# Reshaping a nanobody against an archaeal DUF2283 protein

A single histidine, set on a strand among acidic, aromatic and aliphatic side chains, marked the site studied here on a DUF2283 domain-containing protein from Archaea. The binder was a nanobody of 124 residues. All structures and binding outcomes below were predicted by computation, and none came from an assay.

Target sequence: MVKNYKFDYHHEVDSLFLYKKNGKSKGSVELGDLVFDFDYRLNLVGMQILNASSFIEEVSGEADVKELLKNLKKCEVKQTTNKNLMIIHITLTGIKKVQIPLTLPNIKYKSPSLAYA

Starting nanobody: QVQLQESGGGLVQAGGSLKLSCTASGLVSNIQVEGWFRQIARKKREFVASINVSGGKTNYLDSVKGRFIISRDDAKNTLYLQMNSLKPEDTAVYYCAALVFTKGEYYFPTELYWGQGTQVTVSS

Co-folded model of the target and the binder:
């Protein structure tokens, strides 16, 4: 399911935060510049992208991502989960449309409780 | 809320070194990114260096790469900036900053907190 996410970009430190309205995090996964927040059913509810313009330029091949983020209009997220993979597809819309496919193999949580700290 | 306090500024000759410190207090567990910024007289505040709390990835202003080293001590909640090979152009008020993810019952936007600043003066 594609979901509209809210967003907050701090250009001073190049940090992008994406989140679901009324989402509640039960745990987080940190992978380099990415922080993923999941609810108790392992649905993505929030995501922070550090060094966001550089990261998105590298993975999308697009230029001028900082201007896109400063004037962002819409953020859409689709999450698909297989046996061993979670695929998160982010579409950012503003002065142009940029798509960011993320594949998260081998995410290891203890199922009944996500780490809070 | 997060409070930031800088220290270590002062007067130094060109070619010298200084180490700045920034101690964080309050809700420090929510800090995601820490950084140093500087304001040179009559100019806008500019980015100097940042460090991700998780993983320790750093970024630097091109003009300070190889001369300045950002680091942190997680146990002391203290951010450092080692400034080597200082030039008169580095003279500025240096500010510590922390990007905080404030989470209550619901998500809130992230907030960028600032320290009060510490003066660094590099003489010819």
């Amino acid at each position: 399911m594609v979901k509209n996410y809210k967003f907050d970009y701090h250009h001073e430190v190049d940090s992008l935060f994406l989140y679901k309205k009324n989402g509640k995090s039960k745990g987080s996964v940190e992978l380099g510049d990415l922080v993923f927040d999941f609810d108790y059913r392992l649905n993505l509810v929030g995501m922070q992208i550090l060094n966001a313009s550089s990261f998105i330029e590298e993975v999308s091949g697009e230029a001028d991502v900082k201007e896109l983020l400063k004037n962002l209009k819409k953020c859409e997220v689709k999450q698909t989960t297989n046996k061993n993979l979670m695929i998160i597809h982010i579409t950012l819309t503003g002065i142009k449309k940029v798509q960011i496919p993320l594949t998260l193999p081998n995410i290891k949580y203890k199922s009944p409780s996500l780490a809070y700290a | 809320q997060v409070q930031l306090q800088e220290s270590g500024g002062g007067l130094v000759q060109a070619g010298g070194s200084l180490k700045l410190s920034c101690t964080a207090s309050g809700l420090v567990s929510n800090i995601q990114v820490e950084g140093w910024f500087r304001q040179i007289a009559r100019k806008k505040r500019e980015f100097v260096a940042s460090i991700n709390v998780s993983g320790g990835k750093t970024n630097y202003l091109d003009s300070v790469k190889g001369r300045f080293i950002i680091s942190r001590d997680d146990a002391k909640n203290t951010l450092y900036l080692q400034m080597n090979s200082l030039k008169p152009e580095d003279t500025a008020v240096y500010y510590c900053a922390a990007l905080v993810f404030t989470k209550g019952e619901y998500y809130f936007p992230t907030e960028l907190y600032w320290g009060q600043g510490t003066q660094v003066t590099v003489s010819s």

Residues are numbered sequentially along each chain, without an antibody numbering scheme. In the starting model, the nanobody's CDR1 lay against target Q48 and L50, and its CDR2 made polar contacts with target E30, D33 and N51. CDR3 covered the target histidine, H10, along with D8, E12, V13 and F17. At each step, a script made replacements in the nanobody, and the variant was compared with the parent sequence, the best design up to that point.

## Step 1: S54N

S54N left the predicted affinity essentially unchanged. In CDR2, asparagine hydrogen-bonded to target E30 just as serine had, one neutral donor standing in for another. Elsewhere, nanobody K103 gained a salt bridge with target D37 and nanobody W114 settled against target E12, without net benefit. The starting sequence remained the parent.

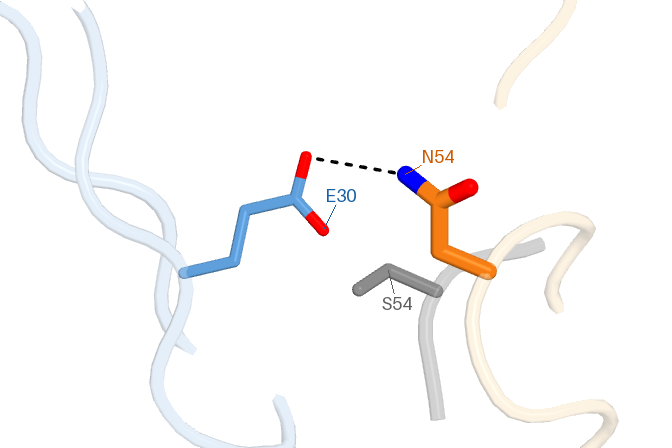
S54N beside target E30, with the old side chain in gray, the new one in orange and the target in blue. The close-ups each come from a single predicted structure, whose polar contacts are dashed; the discussion ignores those that don't recur across predictions.

## Step 2: Q32K/Y106D

Q32K/Y106D was expected to reduce affinity and was discarded. Q32 in CDR1 had rested against target Q48, while Y106 in CDR3 had grazed target G23 and K24. With both positions charged, the nanobody could not be placed reliably on the target, and neither replacement could be singled out as the cause.

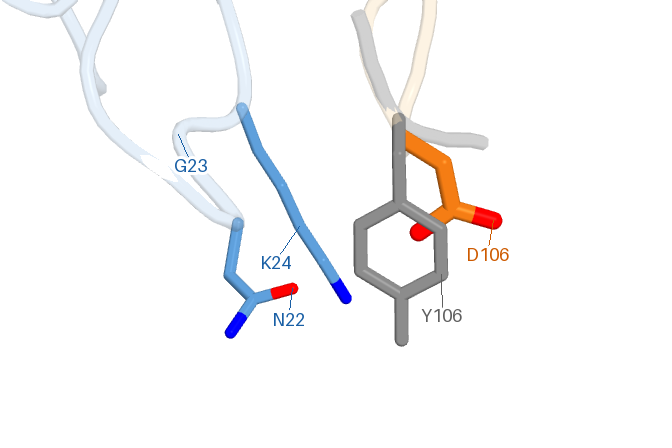
The Y106D replacement near target N22, G23 and K24.

## Step 3: S54R

S54R was predicted to strengthen binding and entered the parent sequence. Where serine had offered a hydrogen bond, arginine lay along target E30 and formed a salt bridge with it. Since neutral asparagine had made no difference, this acidic strand residue probably rewarded the positive charge, the longer reach, or both.

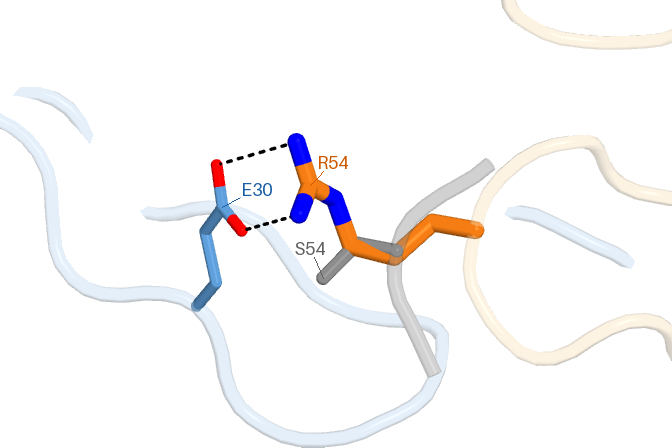
S54R with target E30.

## Step 4: N52S

With N52S, the modelled interaction got weaker, so the parent sequence stood. N52 in CDR2 had hydrogen-bonded to target D33 and leaned on target L50. Serine is also polar, but may have been too short to serve both partners. The variant's position on the target was too uncertain to confirm this.

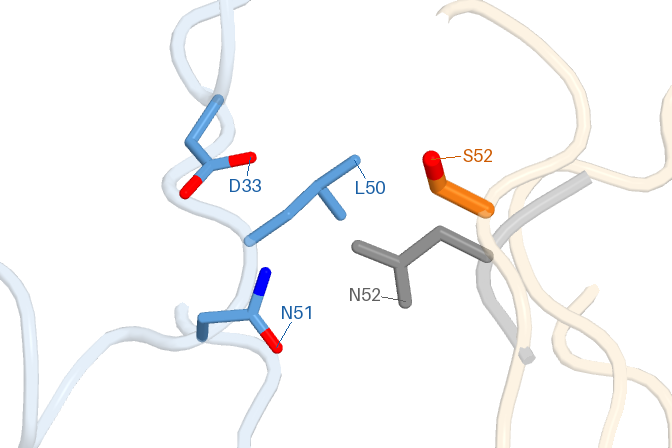
N52S with target D33, L50 and N51.

## Step 5: L99M/Y107F

The calculation disfavored L99M/Y107F, and both CDR3 replacements were dropped. L99 had fitted against target H10 and V13. Y107 had spread across target F17, Y19, G23, D37, V45 and G46, and had hydrogen-bonded to D37. Phenylalanine lacks the hydroxyl for such a bond, and methionine is more flexible than leucine. Either might have mattered, but the variant gave no dependable model to inspect.

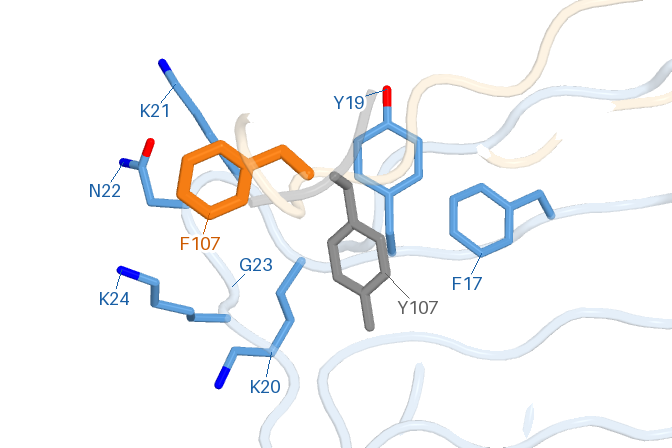
The Y107F replacement beside target F17, Y19 and the stretch from K20 to K24.

## Step 6: N52S/N59Y

N52S/N59Y was predicted to bind far more weakly and was rejected. In the parent, nanobody N52 had engaged target D33 and L50, and nanobody N59 had hydrogen-bonded to target N51. No convincing complex emerged for the variant. The loss exceeded that of N52S alone, suggesting that a bulky ring at position 59 added to the cost, at least alongside serine 52.

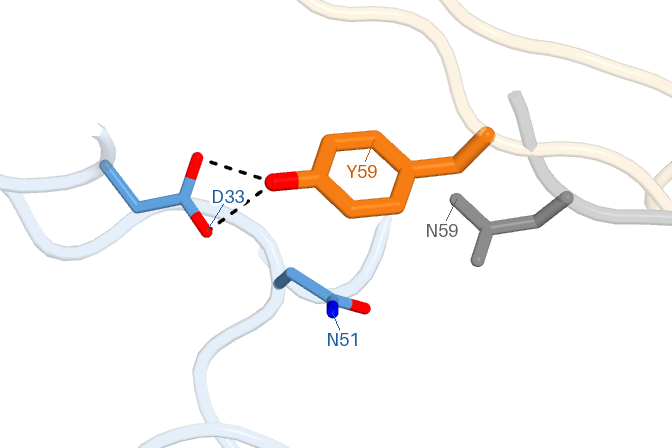
The N59Y replacement near target D33 and N51.

## Step 7: T110I

T110I was expected to reduce affinity sharply and was not kept. T110 in CDR3 had hydrogen-bonded to target D8 and H10 through both side chain and backbone, while resting on target F17. Isoleucine keeps threonine's branched shape but trades the hydroxyl for a larger hydrocarbon group. Lost hydrogen bonding, crowding, or both could explain why the binding arrangement became uncertain.

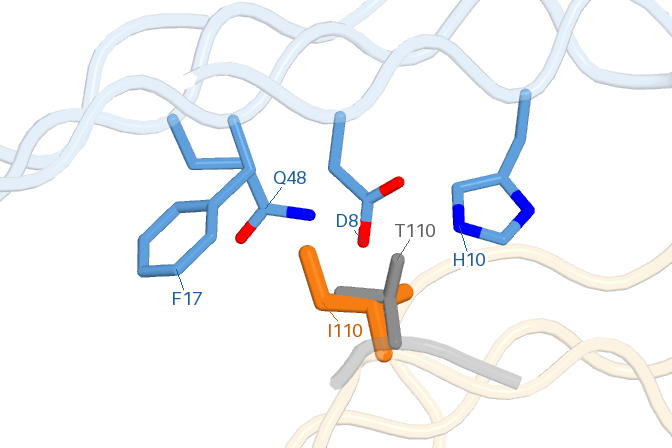
T110I among target D8, H10, F17 and Q48.

## Step 8: N52Q/Y106M

N52Q/Y106M was predicted to weaken binding, leaving the parent sequence in place. Nanobody N52 had contacted target D33 and L50, and nanobody Y106 had lain against target K24. The variant could not be positioned with confidence. Glutamine's extra methylene may have misplaced the amide, but the simultaneous loss of the tyrosine ring left the cause open.

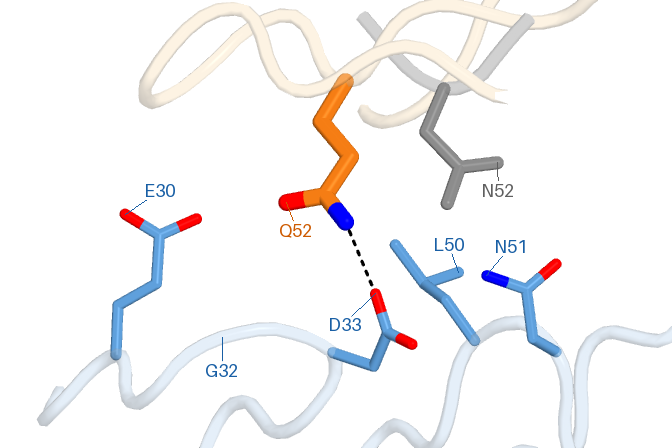
The N52Q replacement with target E30, G32, D33, L50 and N51.

## Step 9: E111R

E111R was disfavored by the calculation and set aside. At this CDR3 position, glutamate and arginine alike only brushed target H10, so the contacts did not explain the result. Reversing the charge may have affected the nanobody's own loop.

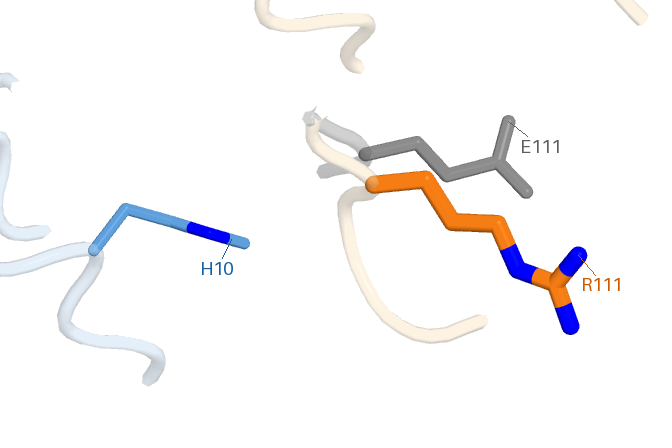
E111R next to target H10.

## Step 10: K57R

K57R was expected to enhance affinity and was carried forward with S54R. Both lysine and arginine at this CDR2 position formed a salt bridge with target D33 and lay against target N51. Although the partners were unchanged, arginine's flat guanidinium group can donate hydrogen bonds to both oxygens of a carboxylate, which plausibly made a better fit.

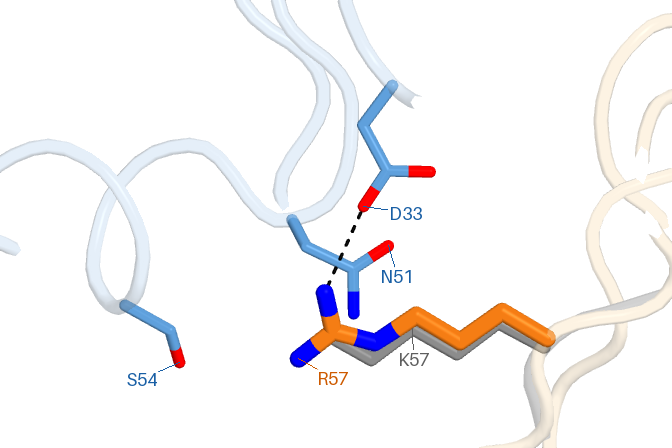
K57R with target D33, N51 and S54.

## Step 11: R57K/Y106D

For R57K/Y106D, the modelled interaction got much weaker, and the pair was discarded. Nanobody R57 had engaged target D33 and N51, and in this parent nanobody Y106 had rested on target N22. The variant had no trustworthy placement. Returning to lysine undid the previous gain, and the size of the loss hinted that aspartate at 106 carried a further cost.

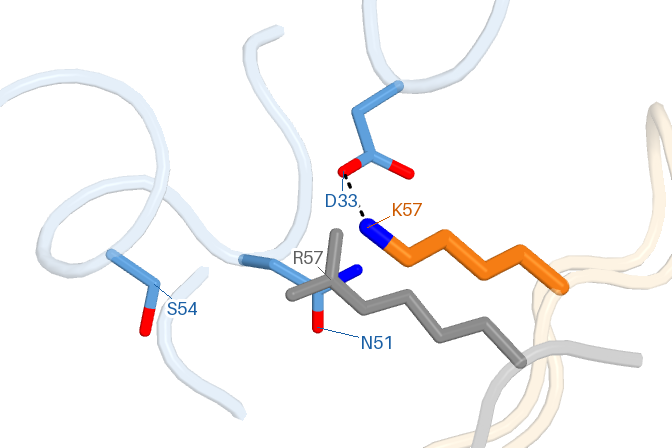
The R57K replacement with target D33, N51 and S54.

## Step 12: Q32V

The calculation favored Q32V, which joined the parent sequence. Glutamine in CDR1 had by now only skimmed target Q48, and valine lightly touched both Q48 and L50. A small hydrophobic side chain may have suited the neighboring leucine, though such faint contacts were at best a partial explanation.

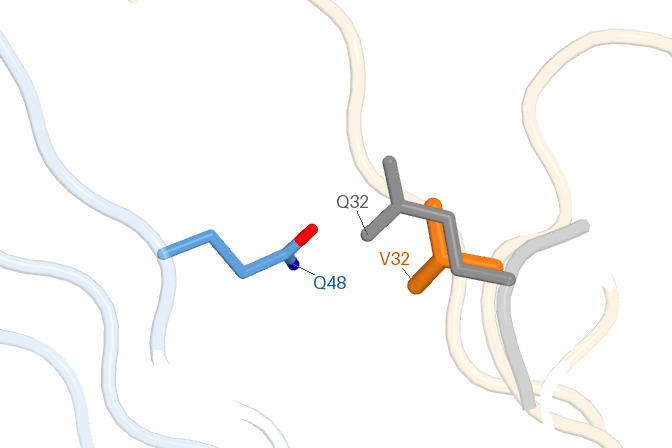
Q32V near target Q48.

## Step 13: R57L

R57L was predicted to weaken binding greatly and was rejected. Leucine could not form arginine's salt bridge with target D33 and scarcely reached either D33 or N51. Nanobody N52 also lost a hydrogen bond to target N51. This polar loop region of the target appeared to need a long, positively charged partner.

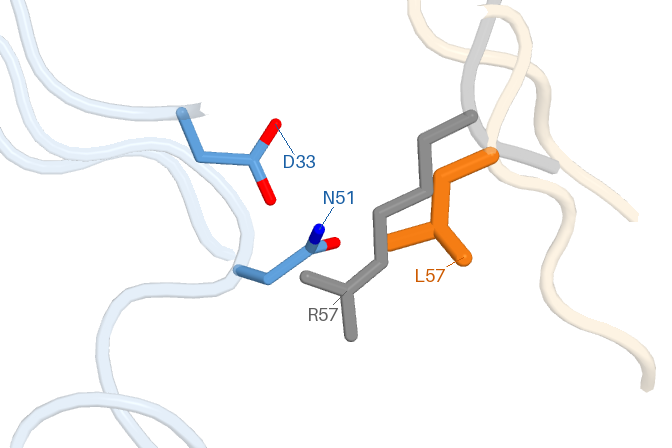
R57L with target D33 and N51.

## Step 14: R57K

The R57K variant was predicted to bind more weakly, so arginine stayed. Lysine preserved the salt bridge with target D33 and the contact with target N51, and its penalty was smaller than leucine's. The order of arginine, lysine and leucine suggested that charge supplied part of the benefit and the shape of the charged group supplied more.

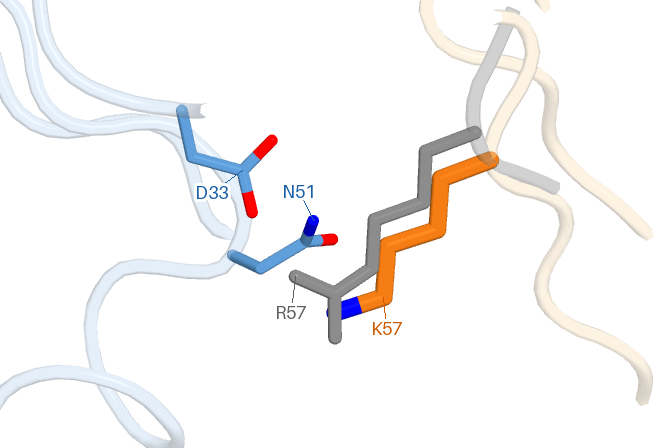
R57K beside target D33 and N51.

## Step 15: L99K

L99K was strongly disfavored by the calculation and was not retained. Leucine in CDR3 had nestled against target H10 and V13, whereas the lysine variant found no reliable position on the target. Burying a charge there was probably costly. The milder loss with L99M/Y107F was consistent with a preference for hydrophobic side chains, although methionine was not tested alone.

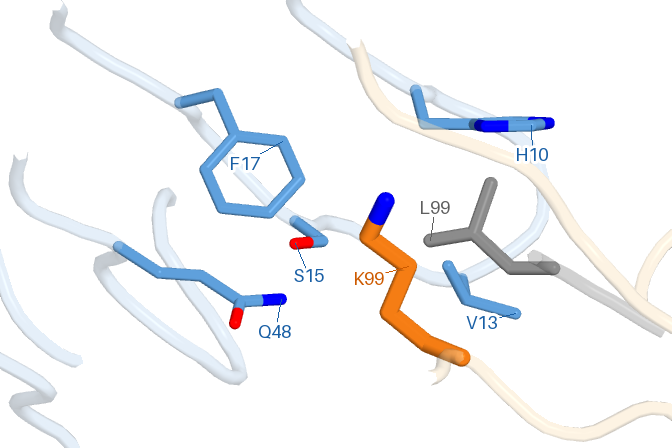
L99K among target H10, V13, S15, F17 and Q48.

## Step 16: E105Q

E105Q made no clear difference to predicted binding, and the parent sequence was kept. Glutamate in CDR3 had lain against target K24 in a salt bridge, while glutamine only grazed target G23 and K24. Nanobody Y106 also lost its contact with K24. These interactions apparently contributed little, perhaps because water competes well for charges on a loop.

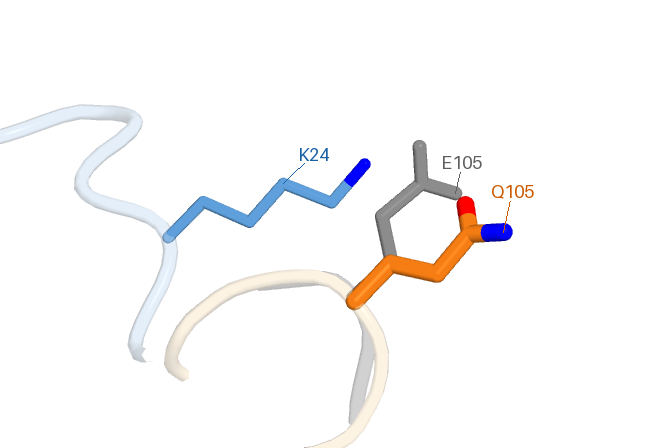
E105Q with target K24.

## Step 17: K103R/P109K

K103R/P109K was predicted to bind more tightly and became the parent sequence. In CDR3, K103 had made a hydrogen bond to target S28 and a salt bridge with target D37. Arginine gave up the former, kept the latter and also packed against D37. P109 had lightly touched target D8, and its lysine replacement found no lasting partner.

The surrounding contacts shifted too. Nanobody F108 gained packing against target Y19, S25 and D37, while nanobody Y107 left Y19 and nanobody T110 lost its backbone hydrogen bonds to target D8 and H10. Removing proline may have freed the loop to resettle, or arginine may have fitted D37 better. Neither replacement could be credited alone.

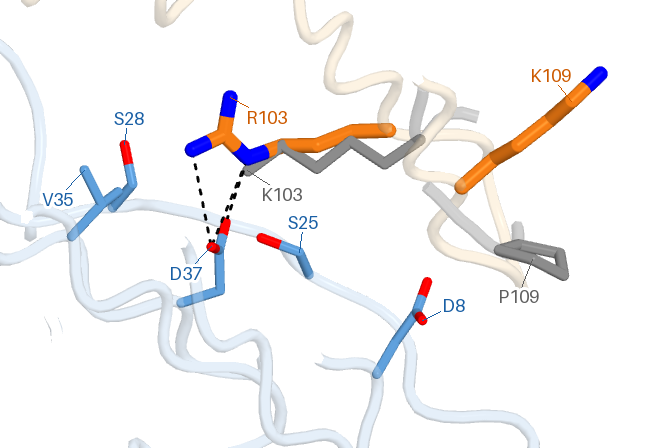
K103R/P109K with target D8, S25, S28, V35 and D37.

## Step 18: R57K

In this new background, R57K was expected to reduce affinity and was dropped. Lysine kept the salt bridge with target D33 and the contact with target N51, while nanobody E105 lost its packing against target K24. The repeated penalty supported a local preference for arginine that outlasted the changes in CDR3.

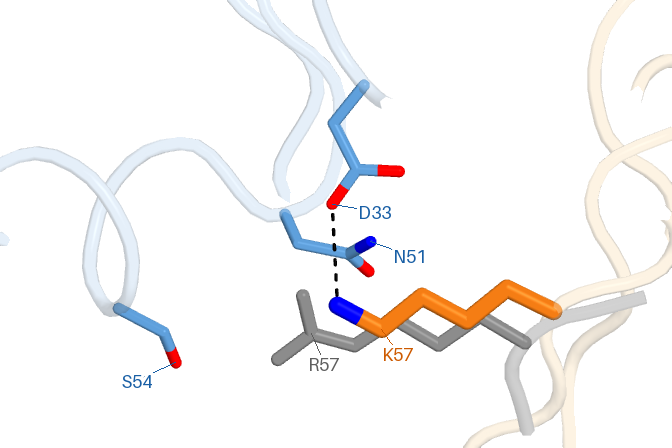
R57K near target D33, N51 and S54.

## The resulting design

The best design came from step 17 and carried Q32V/S54R/K57R/K103R/P109K. It was predicted to bind far more tightly than the starting nanobody, and its interface was modelled with confidence.

Final nanobody: QVQLQESGGGLVQAGGSLKLSCTASGLVSNIVVEGWFRQIARKKREFVASINVRGGRTNYLDSVKGRFIISRDDAKNTLYLQMNSLKPEDTAVYYCAALVFTRGEYYFKTELYWGQGTQVTVSS

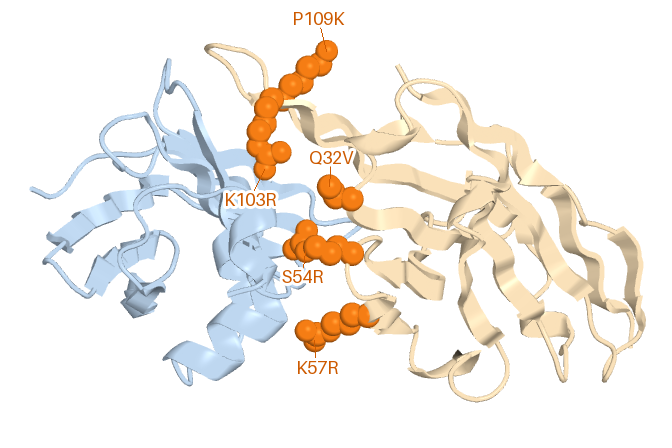
The whole final complex, with the target in pale blue, the nanobody in pale orange and the side chains that differ from the start as orange spheres.

## What the predictions favored

The predictions favored arginine placed directly opposite the target's acidic residues: nanobody R54 at target E30 and R57 at target D33. Nanobody R103 met target D37 in the same way, though it was tested only together with K109. Positive charge was not welcome everywhere, since arginine at 111 and especially lysine at 99 weakened predicted binding.

Small polar side chains were favored at nanobody N52, facing target D33 and N51, and at T110, facing target D8 and H10. Less direct evidence supported keeping N59 opposite target N51.

Hydrophobic side chains completed the modelled interface. Nanobody L99 sat against target H10 and V13, and valine was preferred to glutamine at position 32. The untested nanobody residues F101 and F108 covered target F17, while V33, F37, L112 and W114 gathered around target E12 and V13. The salt bridge from nanobody E105 to target K24 appeared dispensable.

The calculations argued most strongly against leucine at 57, lysine at 99 and isoleucine at 110, and also against shortening N52 to serine or R57 to lysine. Changes to the nanobody's Y106 and Y107 were disfavored only in combination with other replacements, so their individual roles remained uncertain.